Client: The target is a short-chain dehydrogenase from Pseudomonadota: MTSTAVVIGATGGIGGAIARELKGGGRYDRLVALCRSGNSVDGFEAGTIDVEDEETVQRAAAQVGEADLVIVATGLLHGDGYGPEKTYRSLSEEGLARAFQVNAIGPALVAKHFLPLLRREGRSVFAALSARVGSIADNRLGGWYGYRASKAALNQLIRTLAIEHRRKFPNSLCVALHPGTVDTALSKPFQSNVAEDKLFSAAYAARQLLTVIDGLDPEQTGRIFAWDGQEIEP

The starting minibinder is: VTDEEYDRLWDEAEAIMNAAKEKLKALLKEANKNNPSEGGFTDDQVNDYVEEQGMEAFPYFFKKYLDAYKASQ

Predicted starting complex, target first:
Amino acid sequence: MTSTAVVIGATGGIGGAIARELKGGGRYDRLVALCRSGNSVDGFEAGTIDVEDEETVQRAAAQVGEADLVIVATGLLHGDGYGPEKTYRSLSEEGLARAFQVNAIGPALVAKHFLPLLRREGRSVFAALSARVGSIADNRLGGWYGYRASKAALNQLIRTLAIEHRRKFPNSLCVALHPGTVDTALSKPFQSNVAEDKLFSAAYAARQLLTVIDGLDPEQTGRIFAWDGQEIEP
Amino acid sequence: VTDEEYDRLWDEAEAIMNAAKEKLKALLKEANKNNPSEGGFTDDQVNDYVEEQGMEAFPYFFKKYLDAYKASQ
Repeated sequence: MTSTAVVIGATGGIGGAIARELKGGGRYDRLVALCRSGNSVDGFEAGTIDVEDEETVQRAAAQVGEADLVIVATGLLHGDGYGPEKTYRSLSEEGLARAFQVNAIGPALVAKHFLPLLRREGRSVFAALSARVGSIADNRLGGWYGYRASKAALNQLIRTLAIEHRRKFPNSLCVALHPGTVDTALSKPFQSNVAEDKLFSAAYAARQLLTVIDGLDPEQTGRIFAWDGQEIEP
Repeated sequence: VTDEEYDRLWDEAEAIMNAAKEKLKALLKEANKNNPSEGGFTDDQVNDYVEEQGMEAFPYFFKKYLDAYKASQ
């Protein structure tokens, strides 16, 4: 039996780091890296996927065939034609639609085609990168409307997919992951009293996320976890 | 705070965050050169990572900035 790990968004910052950690770990026989360009990642089978184009998602799923780990590391980034909204006066139909398309609809359509590929026997995982700012319970500041709402929608979709998928795949997990925190990613290089000399690099973030994935029990399916293993309230 | 204060404070916090992001990008690119376990990342991948982190970090940073401003009034 050939164990397979798939990284979608494998040429991005976090996605690339996850891919490199998976290669270095040697735990999977087959590694598949999917991105919009189809660019290769050393040691990975390359493929094209655009999460905004379901036909490409279907073709990528056919290329993969079976999987033990699927990580969706895509998301709306600065310069993708989206800017965060300071106030509701900045809401636009186009901006909201864009945020939902990339952050919620895309990963859901990936799940539609990739969840059936997960192995029934033994442990398998579908994970999508979400964000703590998408937690409704955590929202104190407001603003950032499209990003918060679309990540909250992703969290709900993951929960709903997990409930249904578990009926036929009791050893599979469908989870959302938050890859970092404000206090570790952007504050450590500038704080005079940092106790550890570890740089919160993309490689470190990827190692933490993979450690969280490896430690999850199937009964934890449908939940949201931070890089440090703590559950994020939806 | 007034709408005008909120807008000004947001712009101030954003400028601080952007400066911090540029510093972090430079440090991570240097770390990649000096540490083989961190090697293999392109400059573009480092930039993407830092922008991803900034996307997550800004609301929490601005909340602290805004709270500190309000306490100073």

Consultant: All structures and mutation effects discussed here are inferred from computation rather than measured.

Client: The first trial makes L24Y and G40D in the binder. L24 rests on target L186, and G40's backbone hydrogen-bonds to target R20. Is this variant at least as good as the start?

Consultant: Yes, it is predicted to surpass it and becomes the running best. Y24 adds target A185, L199 and a hydrogen bond to F200's backbone, while D40 only grazes R20. The ring's reach may help, though neither mutation is isolated.

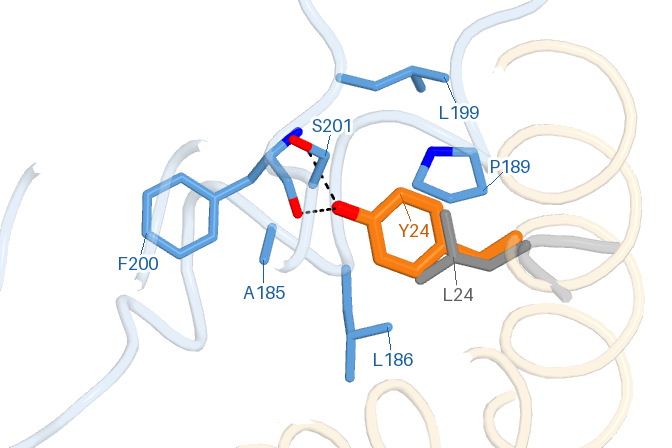
L24Y near target A185, L186, L199 and F200, with the old side chain gray, the new one orange and target residues blue. In every panel, a dashed line is a polar contact in that particular model; the description keeps to bonds found in a majority of the models.

Client: What would you anticipate from Y6R and K63Y? Y6 brushes target K86, and K63 lies against target L141.

Consultant: A predicted decline. R6 bonds to L141's backbone, but Y63 hardly reaches the target, and binder E52 loses target I14. Those losses may outweigh the gain.

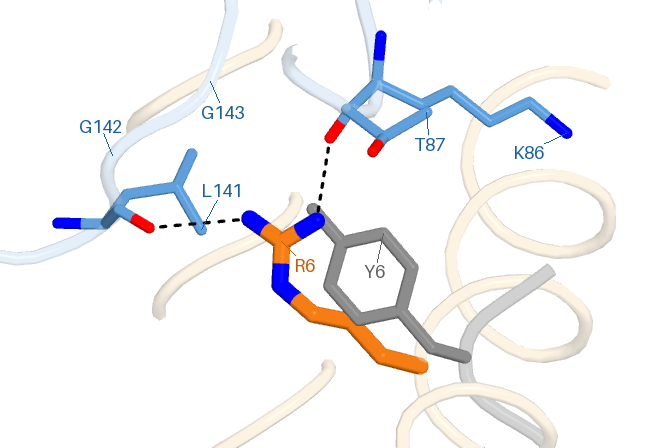
Y6R near target K86 and L141.

Client: What do I16V, Y49D and F62D do to affinity? I16 touches target F190 and F62 target L141, while Y49, in helix 2, nestles against target G13, A202 and A205 and bonds to the F200 and S201 backbones.

Consultant: They sharply reduce predicted affinity. The binder cannot be placed reliably, so its new contacts are unknown. Putting charges where two rings meet largely nonpolar surfaces is a plausible cause.

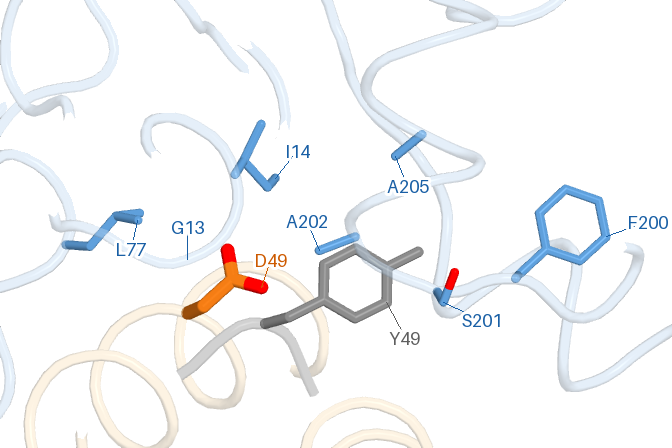
Y49D near target G13, F200, S201 and A202.

Client: Do Y6W and E56D tighten the hold? Y6 skims target K86, while E56 touches target A131 and H178 and hydrogen-bonds to Y147.

Consultant: In the prediction, yes, and both carry forward. W6 bonds to K86's backbone and meets target L141, while the shorter D56 keeps the Y147 bond. The larger ring may bridge its site better, but either mutation could be responsible.

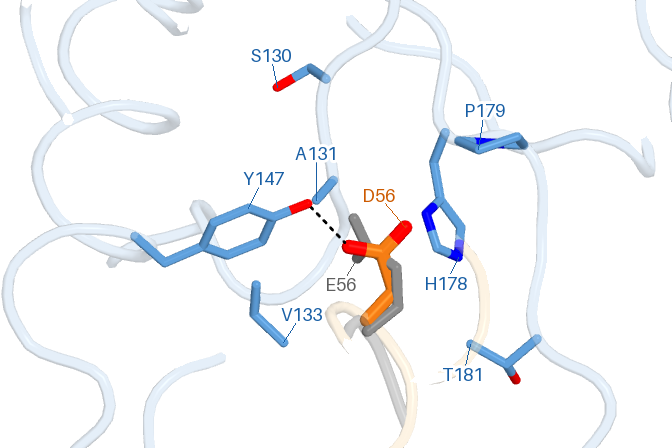
E56D near target A131, Y147 and H178.

Client: Do K23E, D48E and Q53F measure up to the running best? K23 touches target P189, D48 grazes target G12, G13 and L77, and Q53 meets target T181 and F200.

Consultant: They roughly match it computationally and are not kept. E48 bonds to G13's backbone, but binder E52 loses its own bond there, suggesting an even trade. F53 shifts to target G180 and A185, and E23 barely reaches P189.

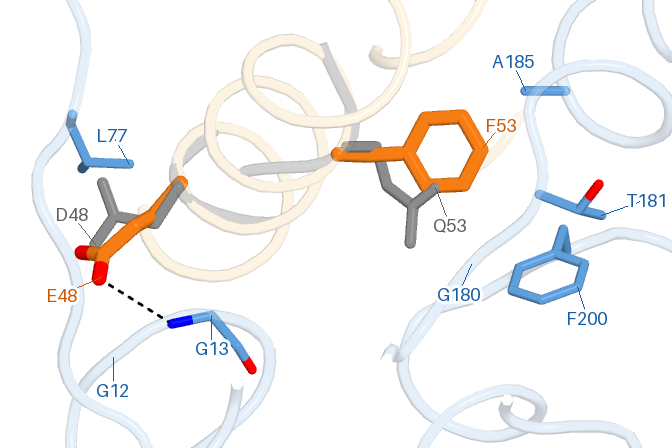
Q53F and D48E near target G13, L77, G180 and A185.

Client: What would you expect from K23E, D40G and F41E? K23 meets target P189. In the binder's loop, D40's backbone bonds to target R20, and F41 covers target A17, R20 and A202.

Consultant: Essentially no predicted change, so the running best stands. E23 and G40 make little contact and E41 keeps only R20, but binder Q45 gains a bond to R20, perhaps compensating.

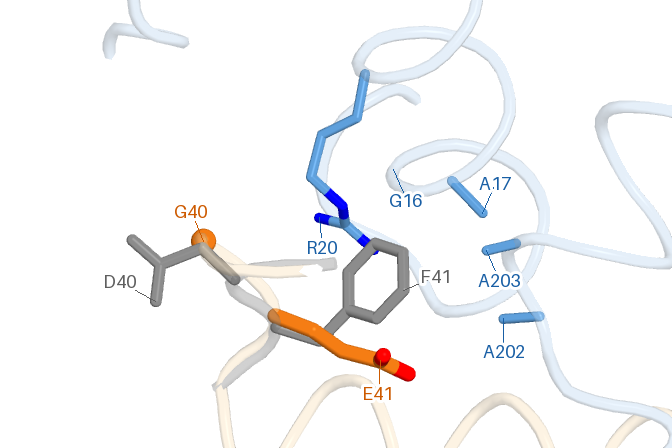
F41E and D40G near target A17, R20 and A202.

Client: How do M17F, Y24L and A31K, all in helix 1, affect affinity? M17 touches target L186 and A31 target E196, while Y24 contacts target A185, L186, L199 and F200.

Consultant: They raise predicted affinity, and all carry forward. L24 settles against target V194 and F200, F17 has no lasting contact, and K31 grazes target D197. Binder Q53 gains a bond to target P179's backbone. The binder may seat better overall, and tyrosine at 24 appears dispensable.

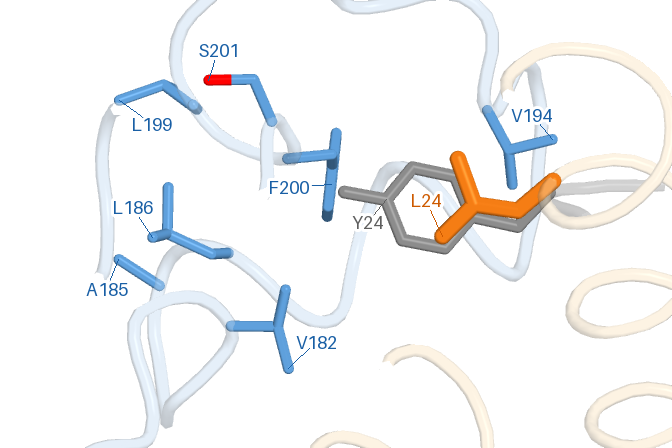
Y24L near target L186, V194 and F200.

Client: Is the grip tighter with P59G and L66F? P59 sits against target V133 and W144, and L66 brushes target L141.

Consultant: No, the modelled grip loosens greatly. F66 rests on L141, but G59 loses both contacts, and binder Y60 loses its bond to target D138. Proline probably supplies a nonpolar surface and a local shape that flexible glycine cannot.

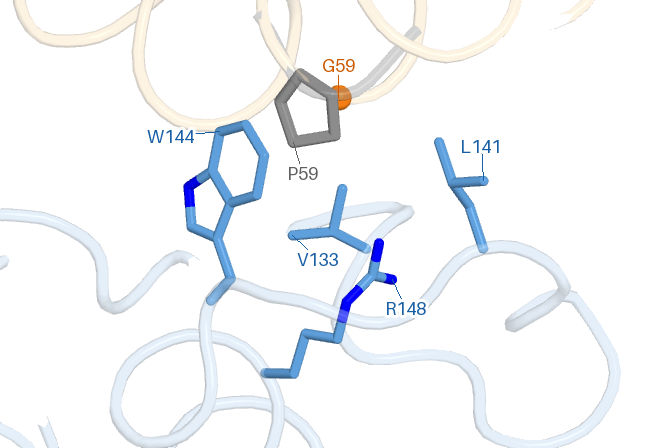
P59G near target V133 and W144.

Client: Do F41Q and K63E keep pace with the running best? F41 spans target G13, G16, A17, R20 and A202, and K63 touches target L141.

Consultant: Yes, they come out about level in the prediction, without replacing it. Q41 trades the ring's packing for a bond to G13's backbone, and E63 only skims L141. Neither original side chain seems essential.

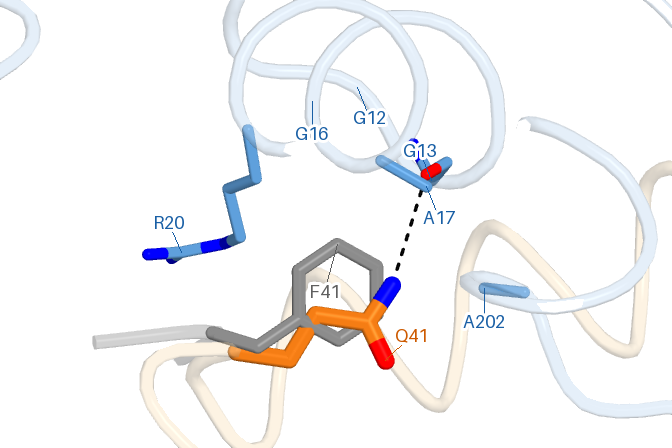
F41Q near target G13, A17 and R20.

Client: What do you anticipate for Q45M and Y49F? Q45 grazes the target around T11, while Y49 fills the site by target G13, I14 and A202, bonding to the F200 and S201 backbones.

Consultant: Little predicted change, so neither is kept. M45 meets target T11 and G16. F49 keeps the packing without the hydrogen bonds, suggesting the ring matters more than the hydroxyl, unless M45 masks a loss.

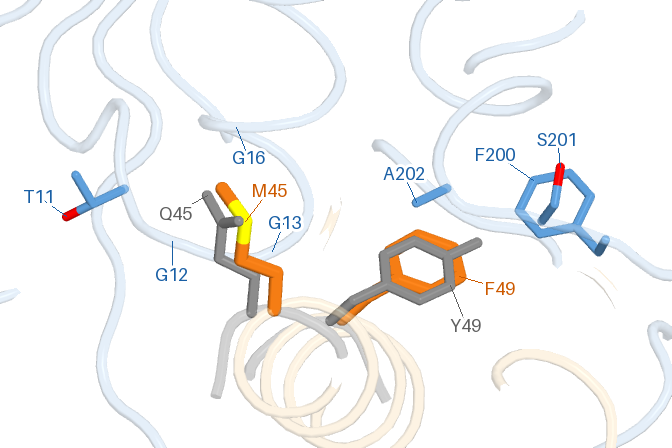
Y49F and Q45M near target T11, G13, F200 and S201.

Client: What happens to affinity with Y49M and K64N? Y49 occupies that same site, and K64 has no stable partner.

Consultant: Predicted affinity falls. N64 also lacks a partner, while M49 retains only target G13 and A202. A flexible chain probably fills this site less well than a flat ring.

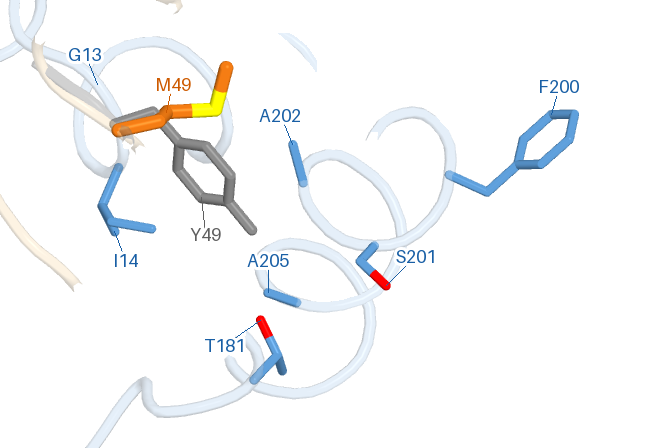
Y49M near target G13, I14 and A202.

Client: Do A20F and Y60K strengthen the hold? A20 touches target F190, while Y60 lies on target R132 and V133 and bonds to D138.

Consultant: The computed hold stays similar, and neither is kept. F20 meets target F200. K60 sits near the like charge of R132, but a salt bridge to target D183 and a bond to S187 may offset that.

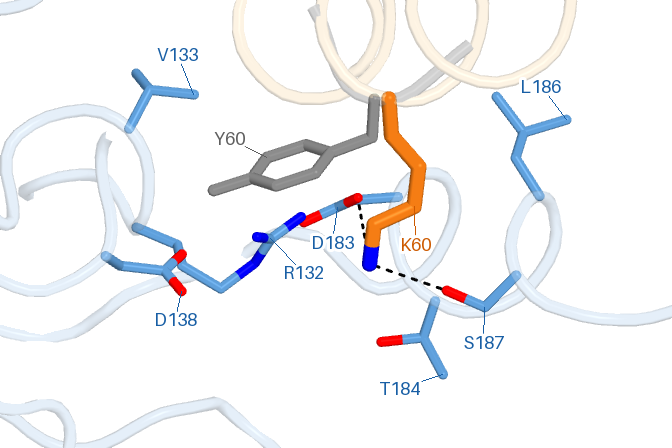
Y60K near target R132, D138, D183 and S187.

Client: Does a variant with E38G, A57L and F61W at least equal the running best? E38 grazes target R20, A57 has no consistent contact, and F61 rests on target S187.

Consultant: No, it is predicted to fall short. G38 has no partner, and although L57 and W61 both reach target L186, binder Q53 loses its bonds to target P179 and T181. The added bulk may disturb the fit along that loop.

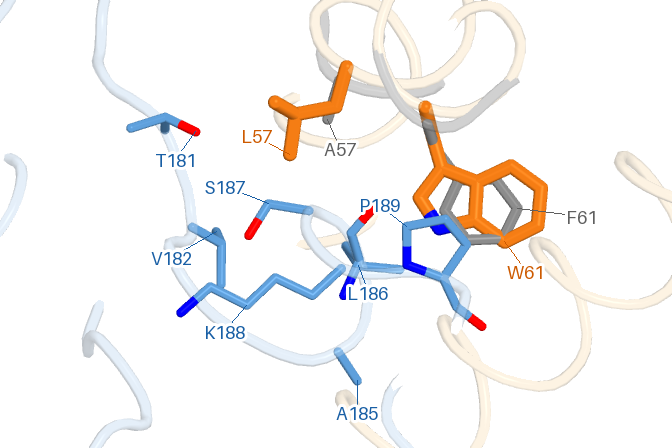
F61W and A57L near target T181, L186 and S187.

Client: What would A20L and M55F bring? A20 meets target F190, and M55 nestles among target Y82, P84, W144 and Y147.

Consultant: A decline in predicted binding. L20 moves to target N193, and F55 keeps those neighbours and adds target H78, but binder D7 loses target K86 and its salt bridge to R89. The bulkier residues may shift helix 1.

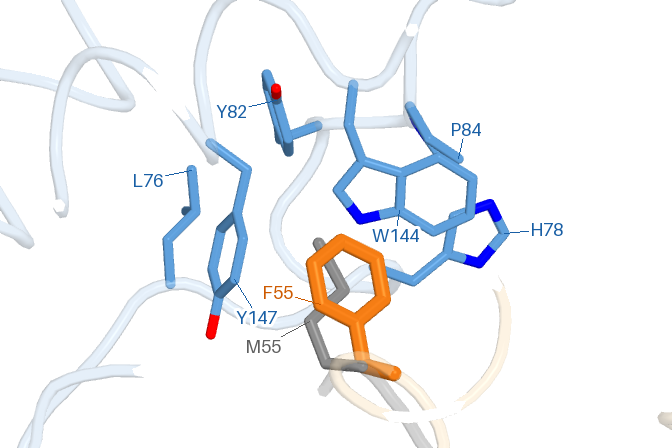
M55F near target H78, Y82, W144 and Y147.

Client: What do L27K and K64E do to affinity? L27 touches target A195, and K64 has no regular partner.

Consultant: They leave predicted affinity about the same and are not kept. K27 loses A195 and E64 just brushes target K188, so both positions look peripheral.

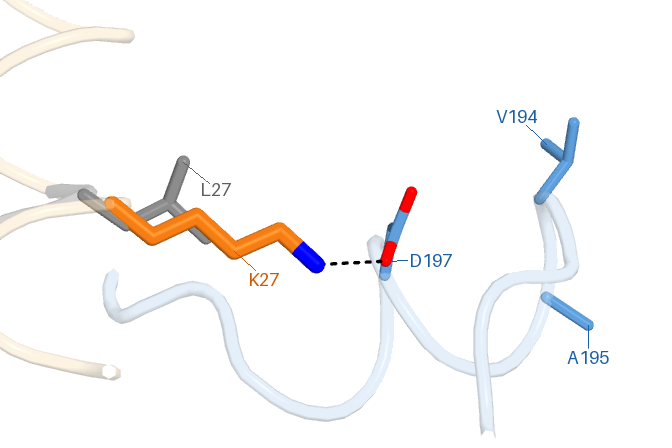
L27K near target V194, A195 and D197.

Client: Does the binder hold on more tightly with F41W and K63I? F41 spans target G13, G16, A17, R20 and A202, and K63 leans on target L141.

Consultant: No, its predicted grip loosens. I63 keeps L141, while W41 retains only R20 and A202. Tryptophan may fit awkwardly, but glutamate and glutamine also shed packing here without evident cost, so lost contacts alone do not explain it.

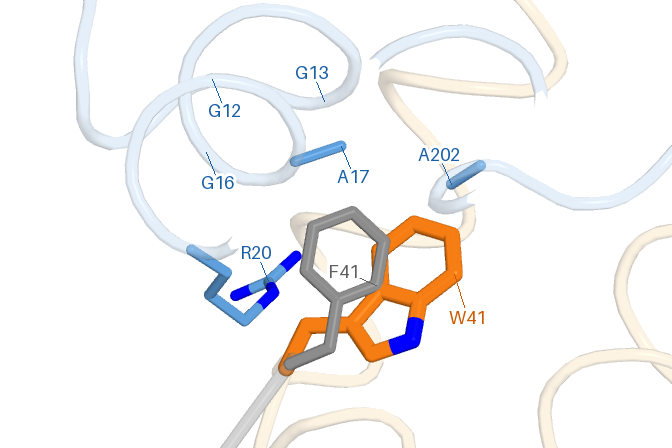
F41W near target G13, R20 and A202.

Client: Can Q53F with Y60W match the running best? Q53 bonds to target P179 and T181, and Y60 contacts target R132, V133 and D138.

Consultant: No, the prediction falls short. F53 moves to target A185 and F200, and W60 to target V182, both without hydrogen bonds. Each position tolerates a change in an earlier trial, so losing both sets of bonds together may be the problem.

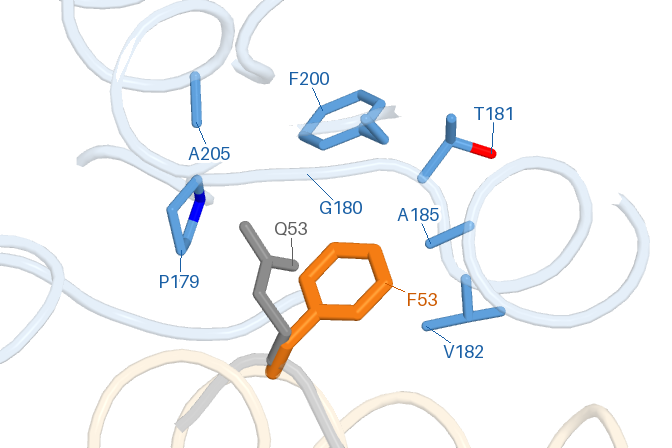
Q53F near target P179, T181, A185 and F200.

Client: Which design ranks best overall?

Consultant: The seventh trial's, which differs from the start by Y6W, M17F, A31K, G40D and E56D. It is predicted to bind far better, with a confidently modelled interface: VTDEEWDRLWDEAEAIFNAAKEKLKALLKEKNKNNPSEGDFTDDQVNDYVEEQGMDAFPYFFKKYLDAYKASQ

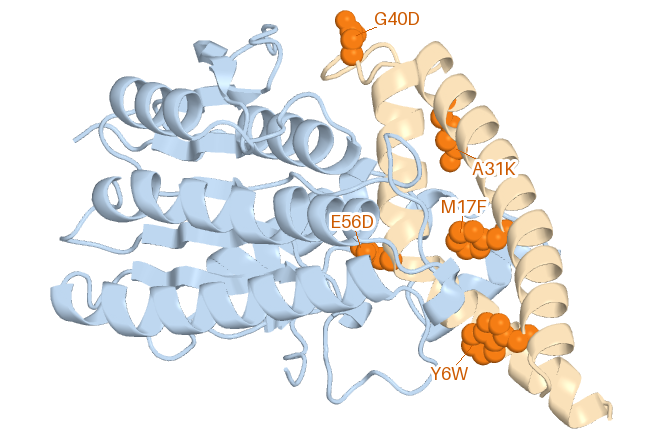
The final complex, with the target pale blue, the binder pale orange and side chains that differ from the start as orange spheres.

Client: What does this target want from a binder?

Consultant: In helix 2, the predictions favor an aromatic ring at 49 against target G13, I14 and A202, methionine at 55 among the target's aromatics, and proline at 59 against target V133 and W144. Hydrogen bonds surround these, from binder E52 to target G13 and I14, Q53 to target P179 and T181, D56 to target Y147, and Y60 to target D138.

The favored design also sets binder W6, W10, F58 and F62 against target L141 or W144, binder D3, D7 and D11 opposite target K86 or R89, and binder L24 on target V194 and F200. Binder positions 27, 41 and 64 accept polar replacements.

The predictions disfavor variants that lose the ring at 49, put glycine at 59 or aspartate at 62, enlarge 55 or both 57 and 61, or strip the bonds from 53 and 60 together. Because the mutations come in groups, each single-position preference remains an inference.